# Tuning a minibinder against TssJ

The target is the type VI secretion system lipoprotein TssJ from Oxalobacteraceae.

Target sequence: MKRIASCALLALAAGTLSACGGAALAGAVLQMAGVQRPPEVPDAHKPPRTVSIRLHAASTLNGGAGGPPLALVARIYTLRQAEAFERVPYAGFTDPQTERALLGPDLLGVKEVLLIPGQHYEVQEKVSREAGFIGVVALFRAPDGQRWRAAFPAAAAEQGGITLGLHGCAMTAGTGAPPRQRQLARPLSEAHCI

Starting binder sequence: SEEERWVDIYAYALAMMETNPGFAASPDNRKLYERVVEKTREEMGSKFDEVERKARELAKAIGKYFAALPESDRKLVARFLERDIS

The predicted pose of the binder on its target:
């Protein structure tokens, strides 16, 4: 009867002395053994992914179309799913209450990075296994209509890393995991700043 | 490193205060700057004077990238600073 679950039992060799009615089927309890992998380990309890994230700020950063280069706030999101993140309008990322409401349960975490023109930012980010995706938003003052947001499957990002170029009003995809937003692979000359 | 992080935070706040009149004119942003300095002192302890010196040098070098930030971007930088010192 026992759970079976089968798991931990050997570790309890001492338990062979069990006076507990002698019902020790049970090797198993196995995984349950809490401390031993339960029958199914929640993603939050698995070892996190380590993901290399590289952001390369161009000398023209955040200048729009030919304006002076300016500092830029970028955000790195850990997300359960990407769909809500991909639907948030740009303005929704500038208001924290709206951002939380629109991302809802998909939002697991957010990290802000302030970049200056010419900066090469690199971090090894610990990403919960609950996160199916990593999002990057560049809060350009005059953003291209589409190329200010990127989402990456977390598993692919763990394997290949994330590399993005950040320019006057648009991001470009670099080496590593491809973003879901295919426009980021297009030539930077096609960007249209507001 | 933690020291480099605090040099950067302090430098960003200082660059905004010294080069961006719209930022510096806000009482809330002035209080935020004071909190940045206070938190840097708390976290760096005996290293504060070196961190401050490096932050002032960095702020001079990068100030031009903050001077023309419009109001929406000033708010984003303020939010960034708030989160980093919480």
């Amino acid at each position: 009867m026992k759970r079976i679950a089968s798991c931990a039992l050997l570790a309890l060799a001492a338990g062979t002395l069990s006076a507990c009615g002698g019902a020790a089927l049970a090797g198993a309890v196995l995984q349950m053994a809490g401390v031993q992998r339960p029958p199914e380990v929640p993603d939050a309890h698995k070892p996190p992914r380590t993901v290399s994230i590289r952001l390369h700020a161009a000398s023209t950063l955040n200048g729009g179309a030919g304006g002076p280069p300016l500092a830029l706030v970028a955000r790195i999101y850990t997300l359960r799913q990407a769909e809500a993140f991909e639907r948030v309008p740009y303005a929704g990322f500038t208001d924290p209450q709206t951002e939380r409401a629109l991302l809802g349960p998909d939002l697991l975490g957010v990290k802000e990075v302030l970049l200056i023109p010419g900066q090469h930012y690199e971090v090894q980010e610990k990403v919960s296994r609950e996160a199916g995706f990593i999002g990057v938003v560049a809060l350009f003052r005059a953003p291209d209509g589409q190329r200010w947001r990127a989402a990456f499957p977390a598993a692919a990002a763990e394997q290949g890393g994330i590399t993005l170029g950040l320019h006057g009003c648009a991001m470009t995809a670099g080496t590593g995991a491809p973003p879901r937003q295919r426009q980021l692979a297009r030539p930077l000359s096609e960007a249209h700043c507001i | 490193s933690e020291e480099e992080r605090w040099v950067d935070i302090y430098a960003y706040a200082l660059a905004m205060m010294e080069t961006n009149p719209g930022f510096a004119a806000s009482p809330d942003n002035r209080k935020l700057y004071e909190r940045v300095v206070e938190k840097t002192r708390e976290e760096m302890g005996s290293k504060f004077d070196e961190v401050e010196r490096k932050a002032r040098e960095l702020a001079k070098a990068i100030g031009k990238y903050f001077a023309a930030l419009p109001e929406s971007d000033r708010k984003l930088v303020a939010r960034f600073l708030e989160r980093d010192i919480s």

Nothing here is measured: every structure and outcome is a computed prediction.

## Step 1: A68→L

Problem: True or false: the binder edit A68→L is predicted to improve on the starting design.

Solution: False, it is predicted to do far worse. In a binder loop, A68 only grazes target L70, and leucine merely brushes target P68 and L70. Meanwhile, binder I62 loses its packing against target I116, and binder D73 its hydrogen bond to target N62. The extra bulk may unsettle the fit. The start remains the working design.

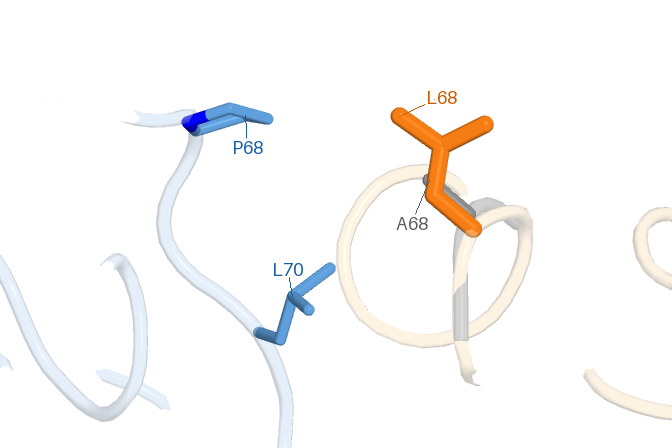
A68→L is shown with the old side chain in gray, the new one in orange, and target P68 and L70 in blue. Throughout, dashed lines are the polar contacts of just the one model drawn; the text counts only contacts that most of the models share.

## Step 2: I9→L

Problem: Describe the predicted binding consequence of I9→L.

Solution: Improvement, and a large one. Neither side chain at this helix 1 position makes lasting contact with the target, but binder Y12 and Y65 both gain packing against target I116. Leucine branches farther from the backbone and generally suits helices better, so it may help indirectly by settling the binder's fold. The working design now carries I9→L.

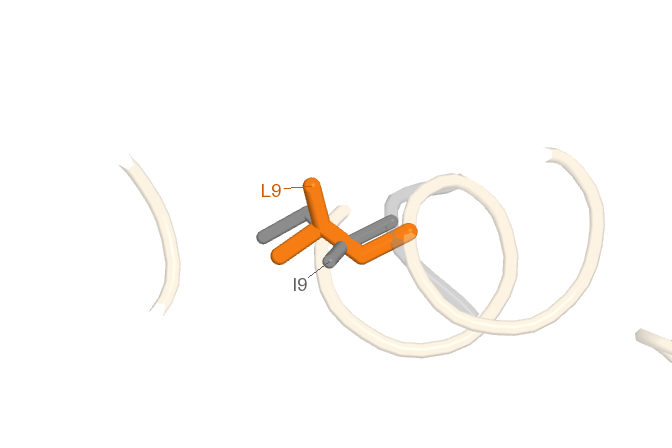
I9→L is shown with no target residue near enough to draw.

## Step 3: F66→Y

Problem: State whether F66→Y is expected to be favourable or unfavourable for binding.

Solution: Strongly unfavourable. F66, in binder helix 4, rests against target A71, L114 and I116. With tyrosine, the binder cannot be placed reliably, so the new contacts are unknown. The added hydroxyl may be hard to accommodate on this nonpolar patch. F66 stays.

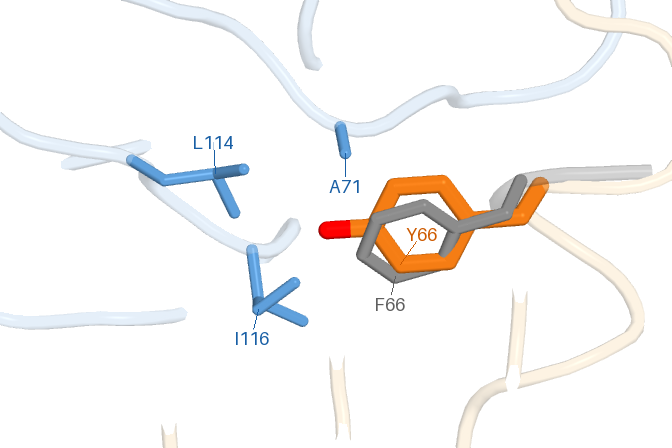
F66→Y is overlaid on the earlier pose, with target A71, L114 and I116.

## Step 4: I62→R

Problem: Would the binder be predicted to bind better or worse after I62→R?

Solution: Far worse, apparently. Both side chains reach target I116 from helix 4, but binder Y12 loses its own contact with that residue. A long, charged side chain is probably a poor neighbour for this hydrophobic cluster. The edit is dropped.

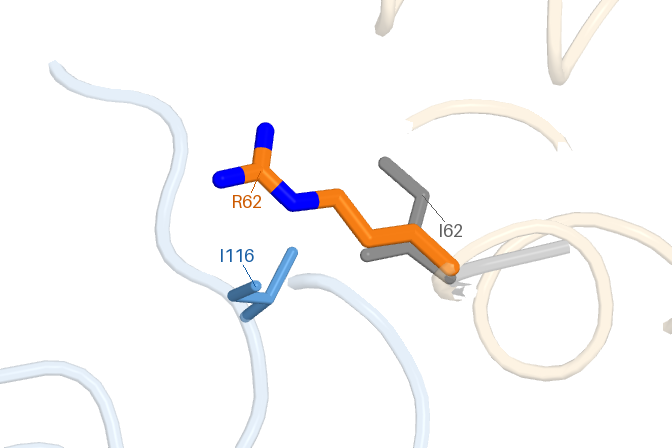
I62→R is shown with target I116.

## Step 5: Y65→V

Problem: True or false: the Y65→V variant is expected to outperform the working design in binding TssJ.

Solution: False, it is expected to fall far short. From binder helix 4, Y65 lies against target P69, L70, I116 and P117, and its backbone hydrogen-bonds to that of target A71. The valine variant has no dependable pose. Valine is probably too short to span the surface that the ring covers, and Y65 is kept.

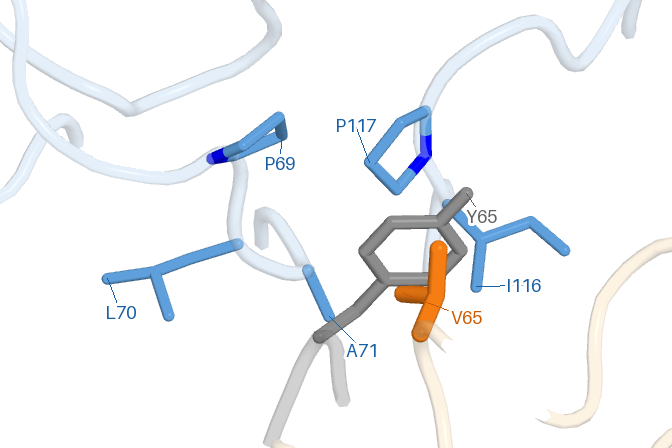
Y65→V is shown with target P69, L70, A71, I116 and P117.

## Step 6: A68→F

Problem: What does A68→F do to predicted binding?

Solution: Decline, and a steep one. The loop alanine lightly touches target L70, whereas phenylalanine finds no stable partner. The contacts alone do not explain so large a drop, although leucine's similar result suggests that this loop prefers a small residue. A68 stays.

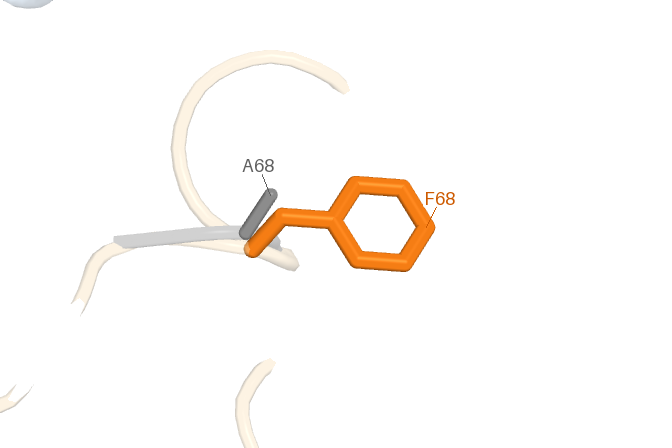
A68→F is shown with the old binder overlaid on the new pose and no target residue near enough to draw.

## Step 7: Y65→I

Problem: Is Y65→I favourable or unfavourable for modelled binding?

Solution: Unfavourable, by a wide margin. Tyrosine spans target loop residues P69, L70, I116 and P117, while isoleucine, like valine, leaves the binder's placement uncertain. Both replacements are hydrophobic, which suggests that the ring's reach and flat shape matter more than greasiness alone. The working design is unchanged.

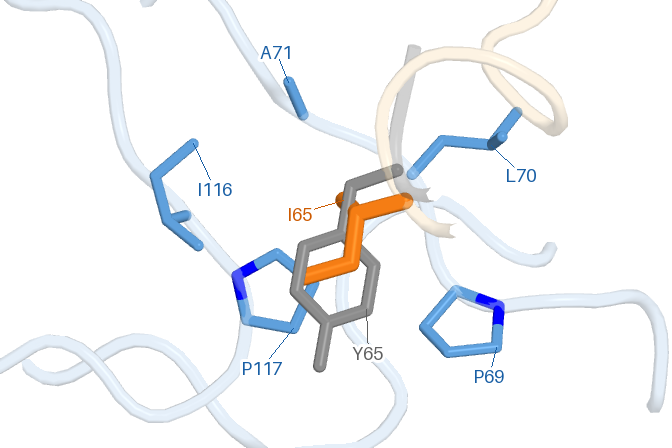
Y65→I is overlaid on the earlier pose, with target P69, L70, A71, I116 and P117.

## Step 8: V77→L

Problem: Is binding expected to be better or worse after V77→L?

Solution: Much worse. V77, in binder helix 5, sits against target L114, and so does leucine, leaving the drop unexplained by contacts. The space beside this target strand may simply fit a compact side chain best. V77 is retained.

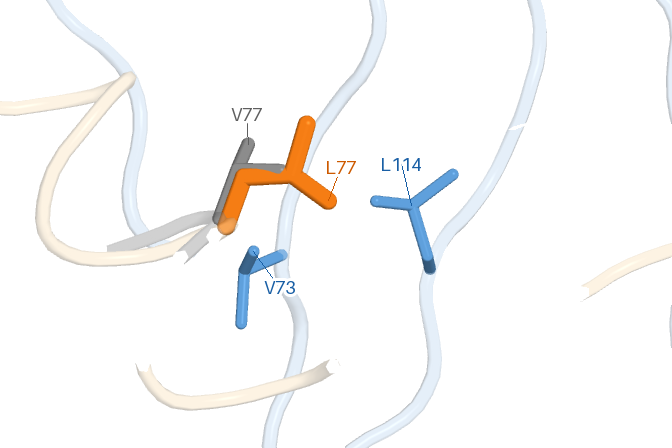
V77→L is shown with target V73 and L114.

## Step 9: R79→K

Problem: True or false: the R79→K variant is predicted to bind better than the working design.

Solution: False, it is predicted to bind far worse. R79, in binder helix 5, leans on target P96 and forms a salt bridge with target E112, despite the nearby positive charge of target R75. Lysine only skims P96 and E112, and the binder shifts on the target. Keeping the charge is evidently not enough to keep the arrangement. R79 stays.

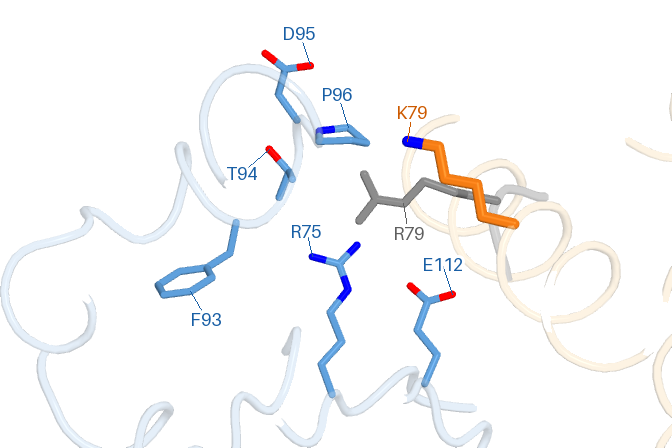
R79→K is shown with target residues including R75, P96 and E112.

## Step 10: L76→E

Problem: Sum up the computed effect of L76→E on binding.

Solution: Decline, a severe one. From binder helix 5, L76 nestles against target V73 and L139. Glutamate yields no trustworthy pose, plausibly because a carboxylate would have to shed water to lie against these nonpolar side chains. The edit is set aside.

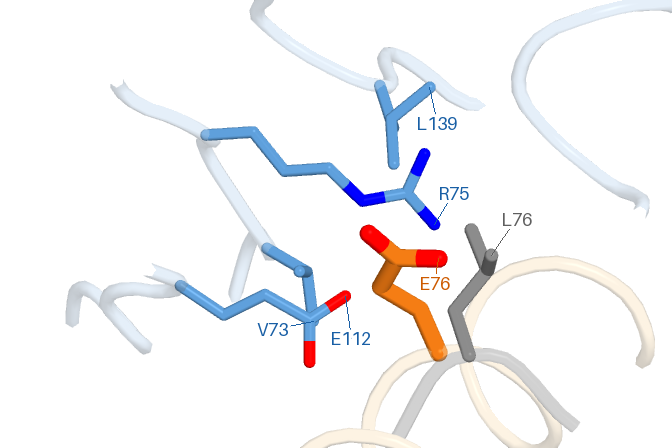
L76→E is overlaid on the earlier pose, with target V73, R75, E112 and L139.

## Step 11: V77→M

Problem: State whether V77→M is favourable or unfavourable for predicted binding.

Solution: Unfavourable. Methionine keeps valine's contact with target L114, but binder Y12 and Y65 lose target I116, and binder L76 loses target V73. The decline is milder than with leucine, though both results suggest that a larger side chain fits poorly here. V77 stays.

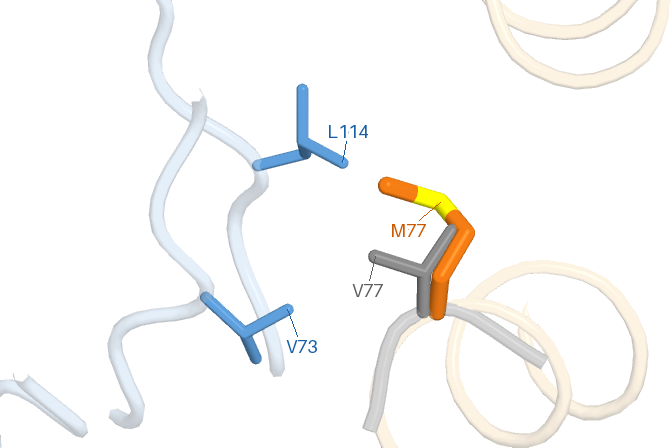
V77→M is shown with target V73 and L114.

## Step 12: D73→Q

Problem: Would modelled binding be better or worse after D73→Q?

Solution: Better. D73, in binder helix 5, hydrogen-bonds to target N62. Glutamine keeps that bond, adds one to the backbone of target L139, and rests against target R141. It is longer than aspartate, and its amide can donate as well as accept hydrogen bonds, which probably suits these target loops. D73→Q joins I9→L in the working design.

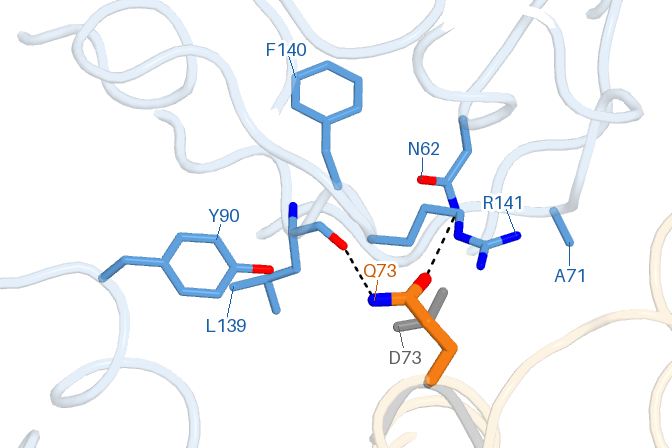
D73→Q is shown with target residues including N62, L139 and R141.

## Step 13: F66→A

Problem: True or false: the F66→A variant would beat the working design in predicted binding.

Solution: False, it is predicted to underperform. Alanine maintains none of the ring's contacts with target A71, L114 and I116. Binder Y12, P70 and V77 also lose their packing against target I116, R141 and L114, respectively.

In exchange, binder Y65 packs against target A71, binder L76 reaches target T94, and binder R83 forms a salt bridge with target E99. These gains apparently cannot replace the ring's hydrophobic coverage. F66 is kept.

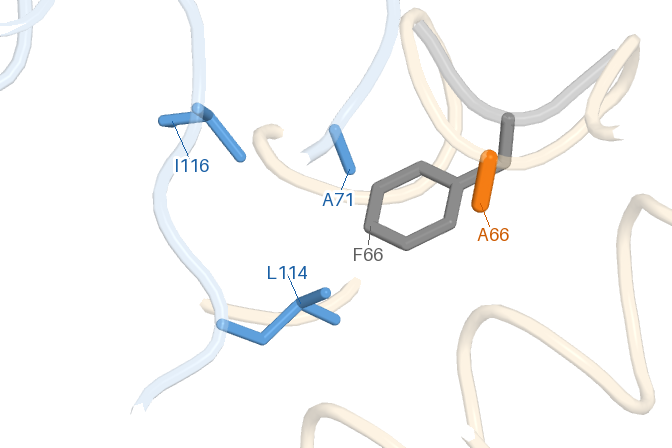
F66→A is shown with target A71, L114 and I116.

## Step 14: F80→D

Problem: Which verdict describes the expected binding consequence of F80→D?

Solution: Decline, and a large one. F80, in binder helix 5, covers target strand residues E112, V113 and L114. Aspartate retains only E112, bringing negative charges together, and binder P70 loses contact with target R141. Repulsion and lost packing probably both contribute. F80 stays.

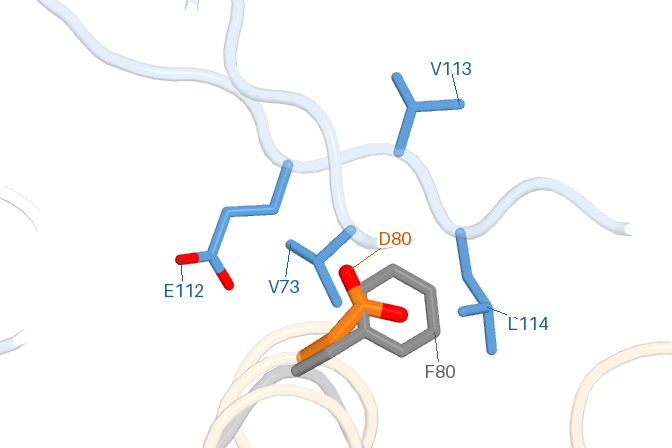
F80→D is shown with target V73, E112, V113 and L114.

## Step 15: R79→N

Problem: Is R79→N predicted to be favourable or unfavourable for binding?

Solution: Neither; it looks neutral. Binder R79 still lies against target P96 and near target R75, but its salt bridge is now with target E99. Asparagine gives up these contacts and just brushes target E112. Relief from repulsion by R75 may offset the loss. Lysine would offer no such relief, although it was tried before D73→Q, so the comparison is imperfect. The working design keeps R79.

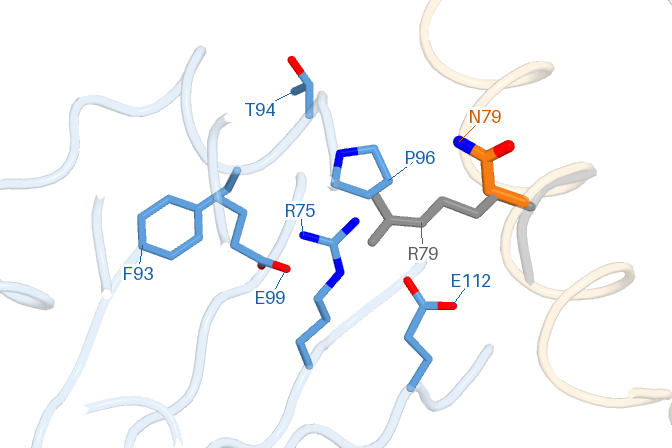
R79→N is shown with target residues including R75, P96, E99 and E112.

## The final design: I9→L and D73→Q

The best design in the series carries I9→L and D73→Q. It ranks far above the start, and its interface is predicted with confidence.

Final binder sequence: SEEERWVDLYAYALAMMETNPGFAASPDNRKLYERVVEKTREEMGSKFDEVERKARELAKAIGKYFAALPESQRKLVARFLERDIS

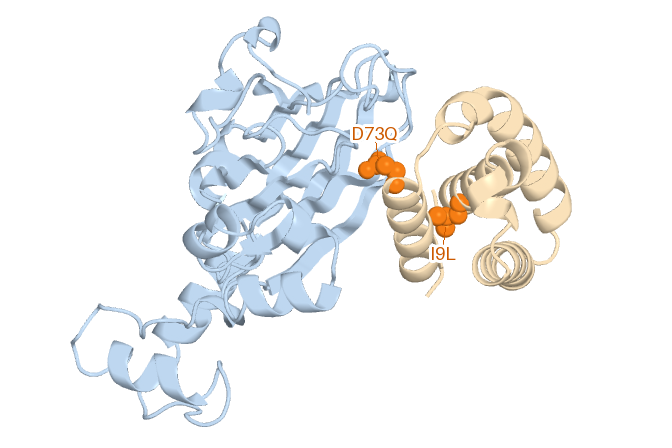
The final complex is shown with the target in pale blue, the binder in pale orange, and the side chains from I9→L and D73→Q as orange spheres.

## What TssJ wants from a binder

The predictions favour aromatic rings on the target's largely nonpolar surface: binder Y65 across target P69, L70, I116 and P117, binder F66 on target A71, L114 and I116, and binder F80 along target E112 to L114. Binder Y12, I62, L76 and a compact V77 fill in the hydrophobic packing around them.

They also favour glutamine at binder position 73, where it hydrogen-bonds to target N62 and the L139 backbone, and leucine at binder position 9, which seems to act indirectly. Binder position 79 accepts arginine or asparagine, so a salt bridge there appears dispensable.

In the binder, the predictions argue against charged replacements like those at 62, 76 and 80, bulky residues at 68, larger side chains at 77, and lysine at 79. They also disfavour removing the ring at 65 or 66, or adding a hydroxyl to F66.